Q: Here is the target, a Methylobacterium chemotaxis protein or possibly one domain of it: MNGQITYLNAGPGSEQTTMEPAPTDASNTIEKVRELLYGNAMRSQGRRVEDLREAMTDLEQRMVQRFNDMQKSIDALALSLRMEQSNAVRAIGGAVTEMGRQISALADRNP

And here is the starting minibinder: SQKENAKNIIKVLKEIKKDLKKFKKLAKEVKKDADDDDKELVKKLIKFLVKQIKIAEEKIKQAKKLLKIIKEKEEEEEEEED

Predicted structure:
Amino acid sequence: MNGQITYLNAGPGSEQTTMEPAPTDASNTIEKVRELLYGNAMRSQGRRVEDLREAMTDLEQRMVQRFNDMQKSIDALALSLRMEQSNAVRAIGGAVTEMGRQISALADRNP
Amino acid sequence: SQKENAKNIIKVLKEIKKDLKKFKKLAKEVKKDADDDDKELVKKLIKFLVKQIKIAEEKIKQAKKLLKIIKEKEEEEEEEED
């Protein structure tokens, strides 16, 4: 199931391993519900209504899961950006600390 | 690349939204021919699809905001490296 991409975080460079939507996943769900709504196989029996309800419950669960996966990708990207900002601040702090060490070393040389 | 990741997230969400709109259109066509019991089920399906389209739109907005931040960051980095 290589169409279920939630993250392309590890895709540096020019690859088109982009998370193209998995049309297969959405198409399968749509075709199931379409078949149940358009099909007449069990129309004369109460099972058709229950089968439609079950298919709708499955569709809802699949959509929730798909949006949760997309939200995880968004959250991971946001975290990555926040971590880069934190790393930049830490690098500045490190440079200030090093400058302090160099100044102290100069003071020690001129007692 | 973070830029490619953000662009891909947006692309995937837009395709999901497109599929949901297509399914909503199909559900409306089925509703015309449905009997009373099926018609109520199809109405619930249409309401659910409208909700899912709105969720996709909200997530697209989130991803676009992140993409804007990424583009501004890359622009600043290129100026410093030059």
């Amino acid at each position: 199931m290589n169409g279920q991409i939630t993250y392309l975080n590890a895709g540096p460079g020019s690859e088109q391993t982009t998370m193209e939507p998995a049309p297969t996943d959405a198409s399968n769900t749509i075709e199931k519900v379409r078949e149940l709504l358009y099909g007449n196989a069990m129309r004369s029996q109460g099972r058709r209504v229950e089968d439609l309800r079950e298919a709708m419950t499955d569709l809802e669960q699949r959509m929730v899961q798909r949006f949760n996966d997309m939200q995880k990708s968004i959250d991971a990207l946001a975290l990555s950006l926040r971590m880069e900002q934190s790393n930049a601040v830490r690098a500045i702090g490190g440079a200030v600390t090093e400058m302090g060490r160099q100044i102290s070393a100069l003071a020690d040389r001129n007692p | 690349s973070q830029k490619e990741n953000a662009k891909n997230i947006i692309k995937v969400l837009k395709e999901i939204k497109k599929d949901l709109k297509k399914f909503k259109k199909l559900a409306k066509e089925v509703k015309k021919d449905a009997d009373d019991d099926d018609k109520e089920l199809v109405k619930k399906l249409i309401k659910f699809l409208v909700k899912q389209i709105k969720i996709a739109e909200e997530k697209i907005k989130q991803a676009k905001k992140l993409l804007k931040i990424i583009k501004e960051k890359e622009e600043e980095e290129e100026e410093e490296e030059d």

Where do they meet?

A: Two binder helices lie along a helical stretch of the target, roughly Gln45 to Gln85, where greasy side chains run between charged ones. Every structure and binding change here is a computational prediction, not an observation.

Q: Binder Leu20 rests on target Met63, and Lys59 touches target Phe67 and hydrogen-bonds to Gln71. If we change leucine 20 to phenylalanine and lysine 59 to leucine, does the hold differ?

A: Yes, it is predicted to loosen. Phe20 still meets Met63, while Leu59 lies against Phe67, Gln71 and Ile74 without the hydrogen bond. That loss or the bulkier ring could be responsible.

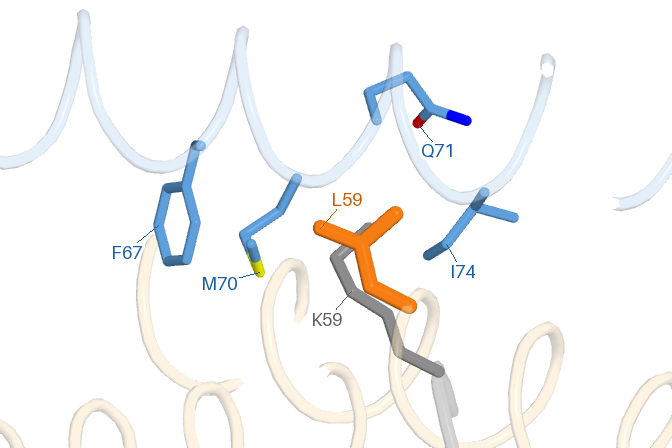
Lysine 59 to leucine (old side chain gray, new orange), with target Phe67, Met70, Gln71 and Ile74 in blue. Throughout, dashed lines are the polar contacts of just the one model drawn; the description keeps to bonds found in a majority of the models.

Q: Binder Val42 grazes target Leu37. Is the valine 42 to isoleucine variant stronger or weaker?

A: It is modelled as about on par. Ile42 brushes target Leu52 instead, trading one marginal contact for another.

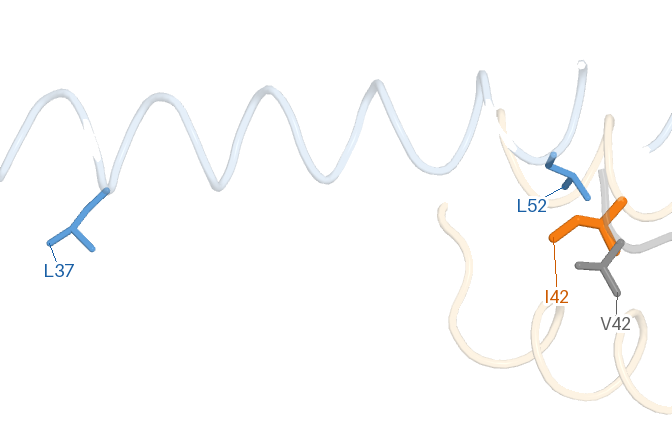
Valine 42 to isoleucine, with target Leu37 and Leu52.

Q: Binder Leu13 sits against target Phe67 and Met70. Is leucine 13 to phenylalanine bad news?

A: Yes, predicted binding suffers. The ring keeps both partners, but the binder shifts and its Gln62 loses a hydrogen bond to target Gln71. Despite new contacts elsewhere, leucine's shape seems to fit better.

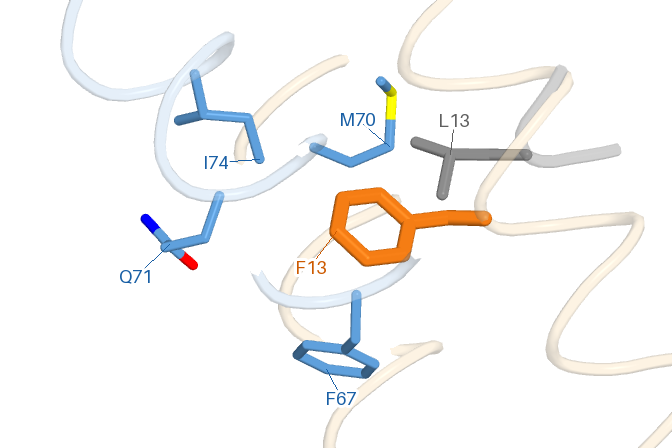
Leucine 13 to phenylalanine, with target Phe67, Met70, Gln71 and Ile74.

Q: What would you expect from serine 1 to proline, leucine 41 to alanine, lysine 59 to isoleucine and isoleucine 70 to phenylalanine? Ser1 is free; on the target, Leu41 touches Leu52, Arg53 and Met56, Lys59 meets Phe67 and Gln71, and Ile70 covers Leu77 and Leu81.

A: Expect much weaker binding, with no reliable placement. Disturbing both ends and the middle of the interface may be too much.

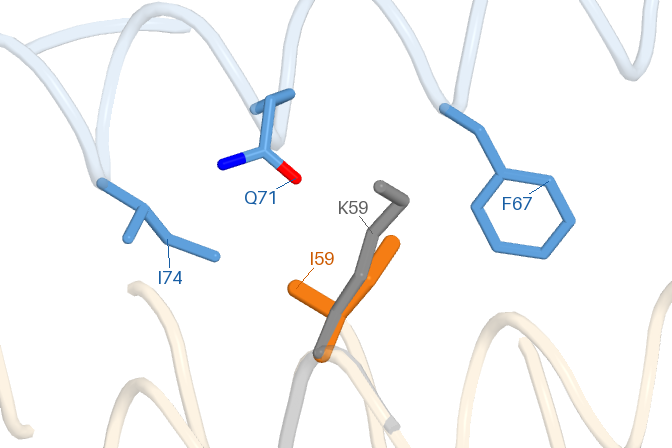
Lysine 59 to isoleucine, overlaid on the earlier pose, with target Phe67, Gln71 and Ile74.

Q: On the target, Ala6 grazes Leu77, Ile9 contacts Met70, Ser73 and Ile74, Lys44 sits near like-charged Arg53, and Ile55 touches Phe67. Do alanine 6 to leucine, isoleucine 9 to methionine, lysine 44 to aspartate and isoleucine 55 to valine alter the hold?

A: Yes, the computed hold weakens. The pose is uncertain, so any benefit from removing the charge repulsion cannot be separated from the other changes.

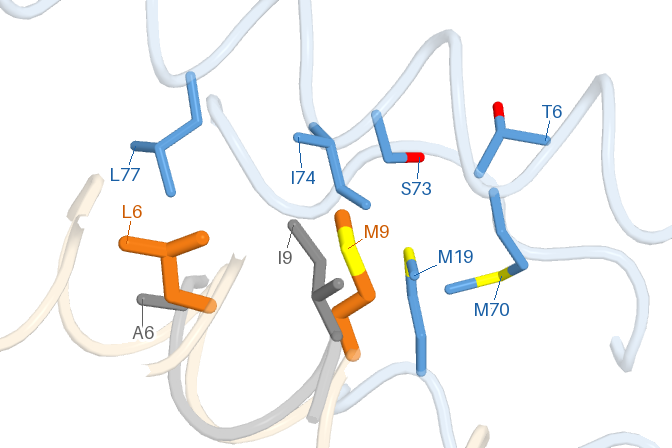
Isoleucine 9 to methionine and alanine 6 to leucine, overlaid on the earlier pose, with target residues including Met70, Ile74 and Leu77.

Q: Take leucine 13 to isoleucine, leucine 45 to methionine, lysine 59 to threonine and isoleucine 69 to threonine. Leu13 and Lys59 flank target Phe67, Leu45 touches target Met56, and Ile69 skims target Leu81. Stronger or weaker?

A: Far weaker in the prediction, without a dependable pose. Isoleucine and threonine branch near the backbone, which might spoil the fit around Phe67.

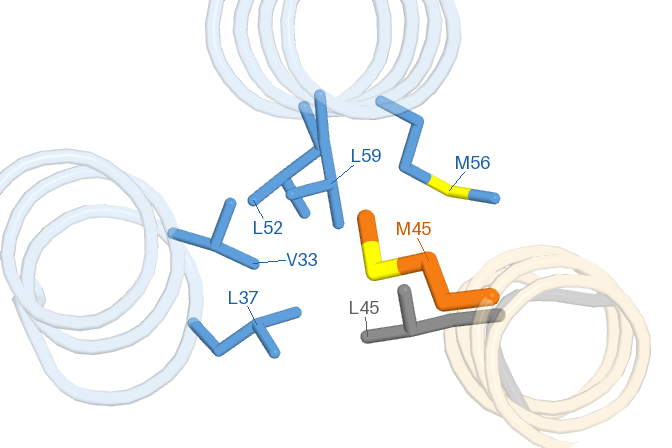
Leucine 45 to methionine, overlaid on the earlier pose, with target residues including Leu52, Met56 and Leu59.

Q: Ile55 touches target Phe67, and Leu66 covers target Leu77, Ala78 and Leu81. Do isoleucine 55 to alanine and leucine 66 to asparagine hurt?

A: Yes, modelled binding drops. Ala55 still reaches Phe67, and Asn66 hydrogen-bonds to the target backbone at Ile74 but leaves Leu77. Binder Leu13 and Ile70 also lose contacts. One hydrogen bond probably cannot repay the lost hydrophobic packing.

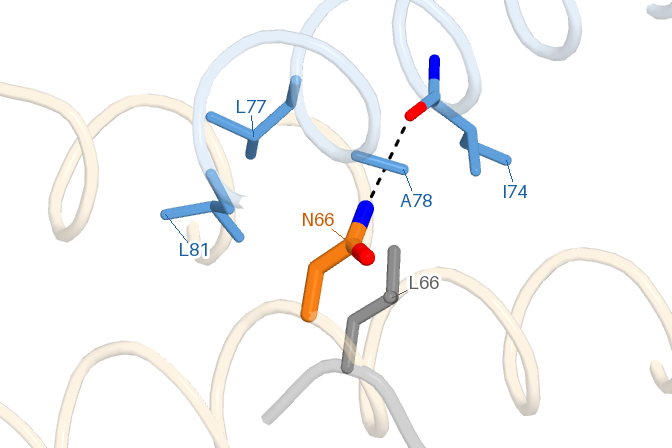
Leucine 66 to asparagine, with target Ile74, Leu77, Ala78 and Leu81.

Q: What about asparagine 8 to histidine, leucine 13 to valine, glutamate 15 to tyrosine and glutamine 52 to leucine? Asn8 and Glu15 have no steady partners; Leu13 and Gln52 both touch target Phe67.

A: Weaker binding is expected. His8 and Tyr15 stay free, and binder Leu52 adds target Leu59 and Met63. But the pose moves, and binder Val13 and Lys59 lose Phe67, which may outweigh that gain.

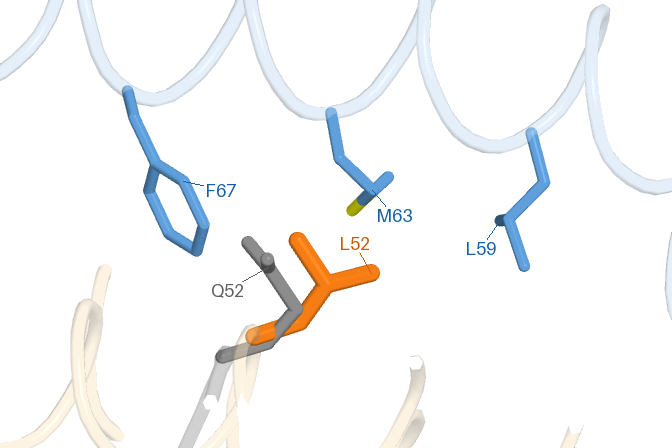
Glutamine 52 to leucine, with target Leu59, Met63 and Phe67.

Q: Asn5 skims target Leu77, and Asp19 skims target Ala26 and Ile30. With asparagine 5 to arginine and aspartate 19 to glutamate, does the binder hold differently?

A: Yes, it is predicted to hold better, and this becomes the parent sequence. Arg5 settles against Leu77, plausibly using its long hydrocarbon stem. Glu19 has no steady partner here, though it could help by favoring a helix.

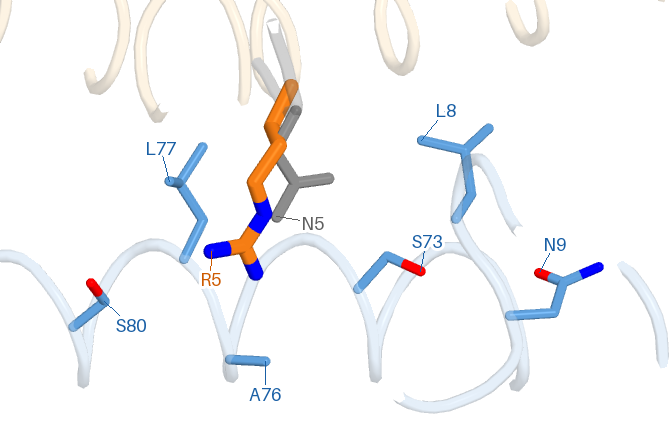
Asparagine 5 to arginine, with target residues including Ser73, Ala76, Leu77 and Ser80.

Q: Now aspartate 35 to glutamate, isoleucine 55 to aspartate, leucine 66 to glutamine and isoleucine 69 to leucine. On the target, Asp35 grazes Gln45, Ile55 touches Phe67, Leu66 spans Ile74 to Leu81, and Ile69 grazes Leu81. Stronger or weaker?

A: Predicted to be much weaker, with no trustworthy pose. Asp55 and Gln66 put polar groups where greasy contacts were, a likely cost.

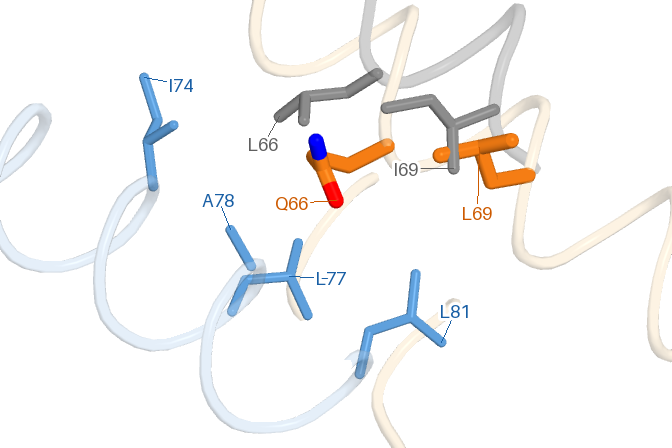
Leucine 66 to glutamine and isoleucine 69 to leucine, with target Ile74, Leu77, Ala78 and Leu81.

Q: Binder Leu26 leans on target Arg34 and Tyr38. Is leucine 26 to valine bad news?

A: No, it is computed as neutral. Val26 only brushes Arg34, suggesting those contacts outside the main site contribute little.

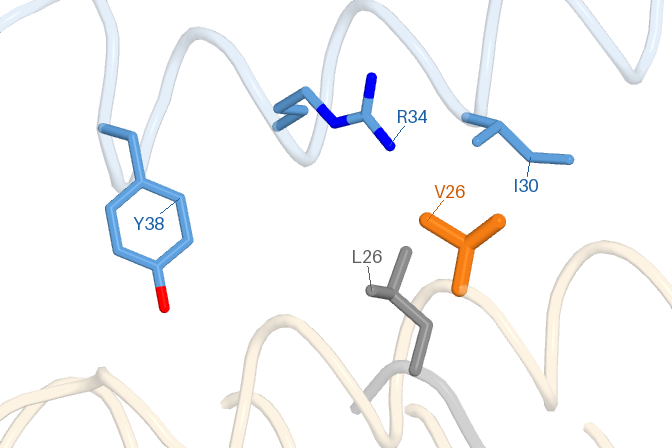
Leucine 26 to valine, with target Ile30, Arg34 and Tyr38.

Q: Glu19 is free, Leu20 touches target Met63, Ile69 skims target Leu81, and Lys73 pairs with target Glu84. What follows from glutamate 19 to lysine, leucine 20 to glutamate, isoleucine 69 to leucine and lysine 73 to glutamine?

A: Expect a large loss, and no convincing pose. Burying Glu20 against Met63 is one suspect; bringing Lys19 near the target's arginines is another.

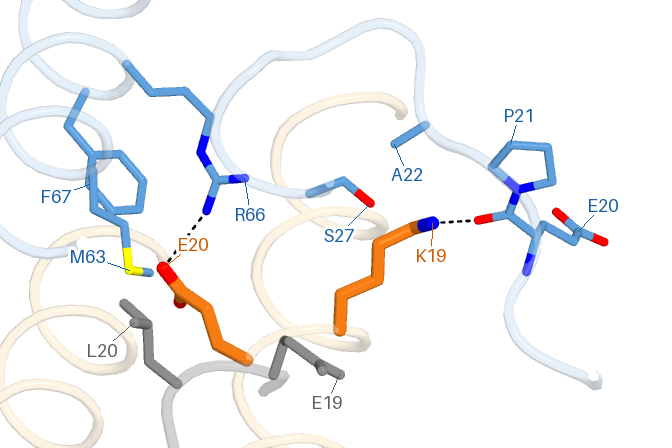
Leucine 20 to glutamate and glutamate 19 to lysine, with target residues including Met63, Arg66 and Phe67.

Q: Binder Asn8 has no lasting target contact. Does asparagine 8 to arginine affect the hold?

A: Not really, according to the prediction. Binder Leu66 slips off target Ile74, but Arg8 finds no partner and probably faces solvent.

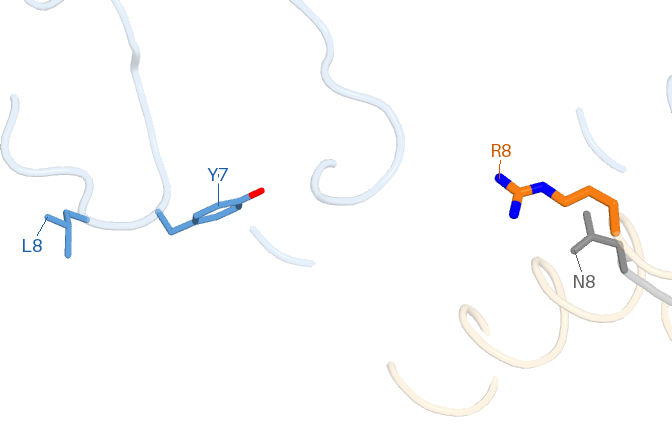
Asparagine 8 to arginine, with target Tyr7 and Leu8.

Q: Binder Ile16 contacts target Arg66 and Phe67. Is isoleucine 16 to methionine stronger or weaker?

A: Stronger in the model, so it joins the parent sequence. Met16 keeps both partners and adds target Met63, probably because its flexible, unbranched chain reaches farther. Binder Val30 and Leu49 gain target Val49 and Met56 respectively, while Ile9 loses target Met70.

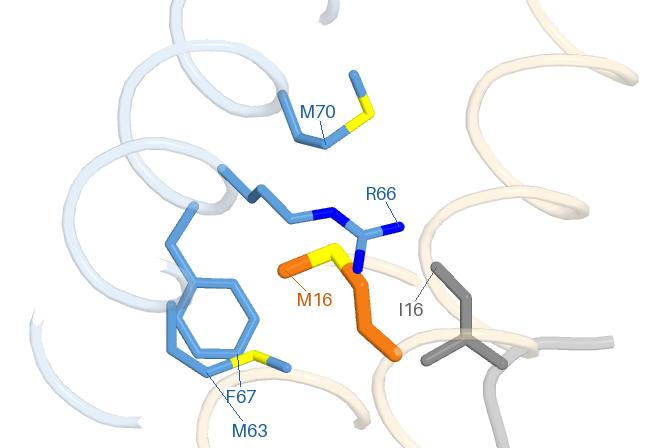
Isoleucine 16 to methionine, with target Met63, Arg66, Phe67 and Met70.

Q: Gln52 and Ile55 both rest on target Phe67. Do glutamine 52 to valine and isoleucine 55 to glutamate do harm?

A: Yes, predicted binding falls. Val52 keeps Phe67 and adds target Thr29, but Glu55 leaves the ring. The binder shifts, its Leu13 losing Phe67 and its Gln62 losing target Gln71 and Ile74. A charge seems ill-suited beside that ring.

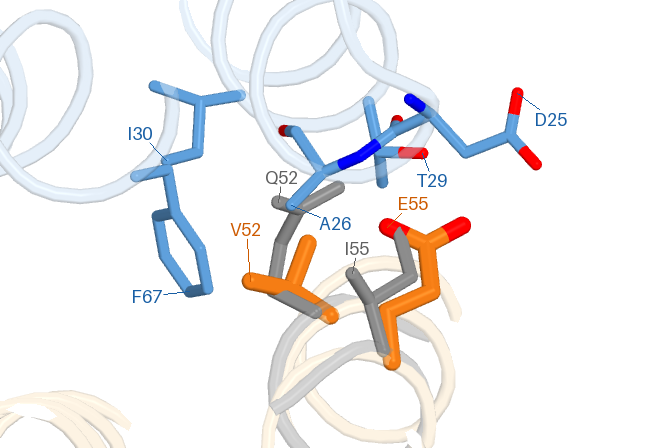
Glutamine 52 to valine and isoleucine 55 to glutamate, old binder overlaid on the new pose, with target residues including Thr29 and Phe67.

Q: Gln2 touches target Leu77 and Leu81 and hydrogen-bonds to Ser80 and Glu84; Ile55 meets target Phe67. What would glutamine 2 to asparagine with isoleucine 55 to glycine do?

A: Expect weaker binding. Asn2 retains only Leu77 and Glu84, and Gly55 hardly reaches Phe67. Glycine also destabilizes helices, making it a plausible culprit.

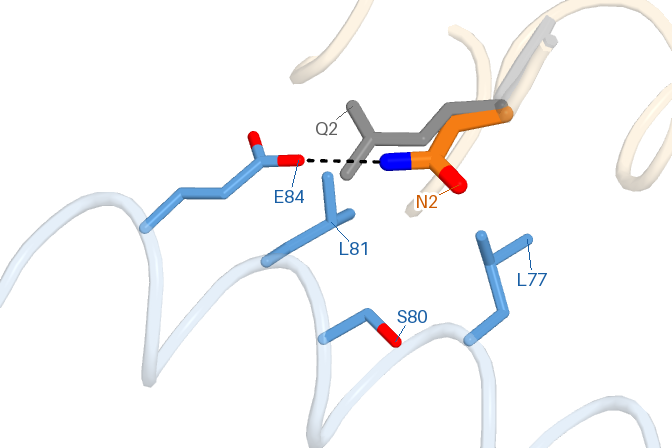
Glutamine 2 to asparagine, old binder overlaid on the new pose, with target Leu77, Ser80, Leu81 and Glu84.

Q: On the target, Phe23 covers Ala55 and Leu59, Leu45 and Leu49 share Met56, and Lys59 meets Phe67 and Gln71. Do phenylalanine 23 to valine, leucine 45 to methionine, leucine 49 to phenylalanine and lysine 59 to threonine change the hold?

A: Yes, the predicted hold weakens greatly and the placement becomes unreliable. Val23 may leave a gap and Phe49 may crowd its neighbors, but neither is tested alone.

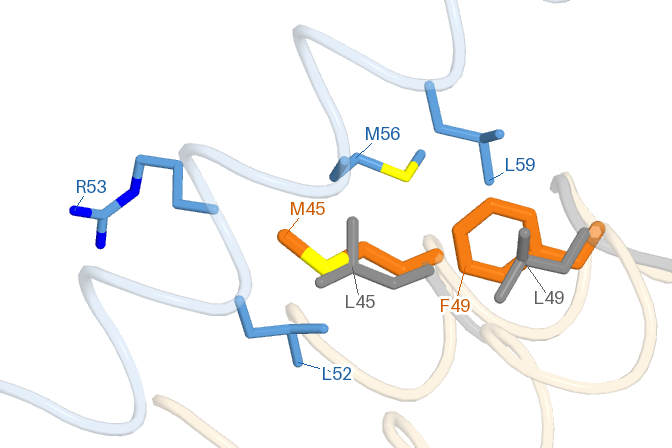
Leucine 45 to methionine and leucine 49 to phenylalanine, with target Leu52, Arg53, Met56 and Leu59.

Q: Consider glutamine 2 to asparagine, leucine 45 to isoleucine, phenylalanine 48 to arginine and glutamate 77 to arginine. On the target, Gln2 spans Leu77 to Glu84, Leu45 touches Leu52 and Met56, and Phe48 touches Met56 and Glu60; Glu77 is free. Stronger or weaker?

A: Predicted stronger, and all four enter the parent sequence. Arg48 keeps Met56 and forms a salt bridge with Glu60, Ile45 adds target Arg53, Asn2 holds Leu77 and Glu84, and Arg77 stays free. Binder Arg5 gains a hydrogen bond to target Ser80, while Lys73 loses Glu84. Matching Glu60's charge is an attractive explanation, though the credit cannot be divided.

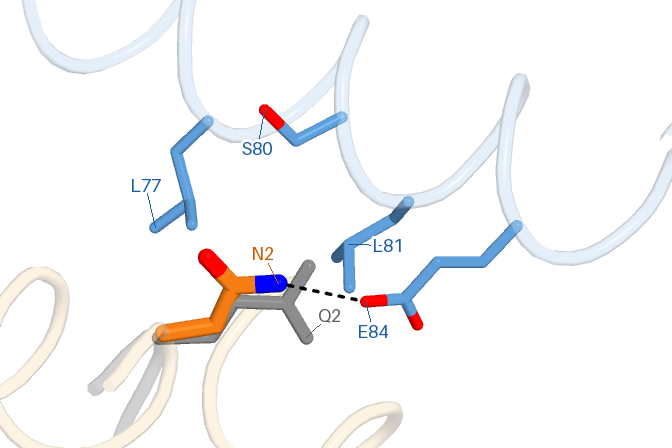
Glutamine 2 to asparagine, with target Leu77, Ser80, Leu81 and Glu84.

Q: Leu49 touches target Met56, and Lys59 still meets target Phe67 and Gln71. Are leucine 49 to threonine and lysine 59 to leucine bad news?

A: No, computed binding is about level, so the parent sequence stays. Thr49 just grazes Met56. Leu59 keeps Phe67 but loses the Gln71 hydrogen bond, and both it and binder Ala63 pick up target Ile74, perhaps compensating.

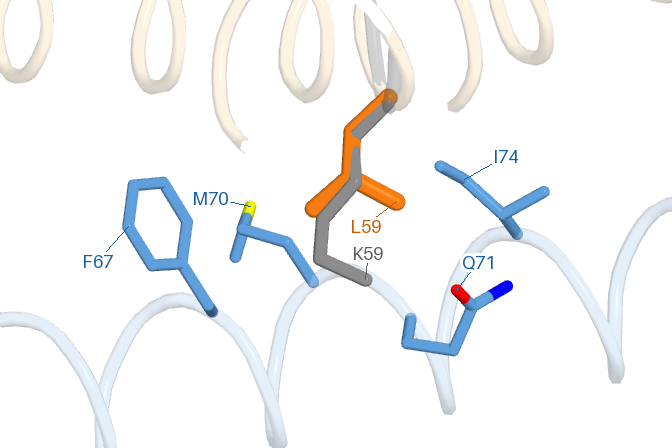
Lysine 59 to leucine, old binder overlaid on the new pose, with target Phe67, Met70, Gln71 and Ile74.

Q: Which design comes out best?

A: The one carrying Asn2, Arg5, Met16, Glu19, Ile45, Arg48 and Arg77, predicted to bind far better than the start: SNKERAKNIIKVLKEMKKELKKFKKLAKEVKKDADDDDKELVKKIIKRLVKQIKIAEEKIKQAKKLLKIIKEKEEEREEEED

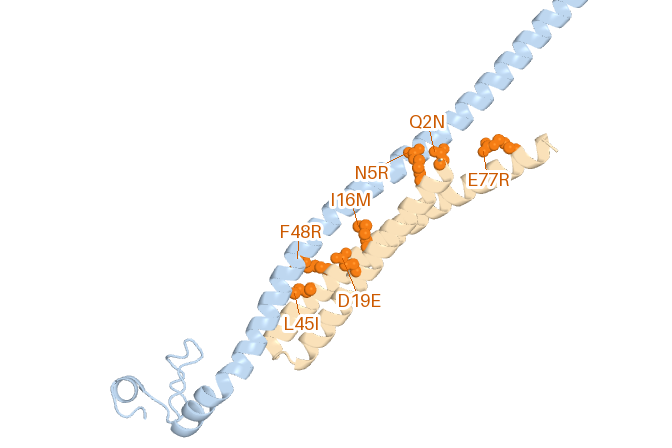
The final complex, target pale blue and binder pale orange, with side chains that differ from the start as orange spheres.

Q: So what does this target want?

A: The predictions favor continuous hydrophobic cover along its helix. Target Met63, Phe67 and Met70 form the center, served by leucines at binder positions 13 and 20, flexible methionine at 16 and isoleucine at 55. At one end, binder Phe23 and Ile45 cover target Leu52 and Met56; at the other, binder Leu66 and Ile70 cover target Leu77 and Leu81.

Long polar side chains suit the edges. Binder Arg48 pairs with target Glu60, Arg5 reaches target Ser80, and Lys59 and Gln62 hydrogen-bond to target Gln71, though the lysine appears replaceable. In the final model, binder Glu19 also forms salt bridges with target Arg62 and Arg66.

Binder positions 8, 26 and 42 tolerate the single changes tried. The predictions argue against replacing Leu13, shrinking Ile55, or putting polar groups at 20, 55 or 66, although only the Leu13 warning has support from a change made alone.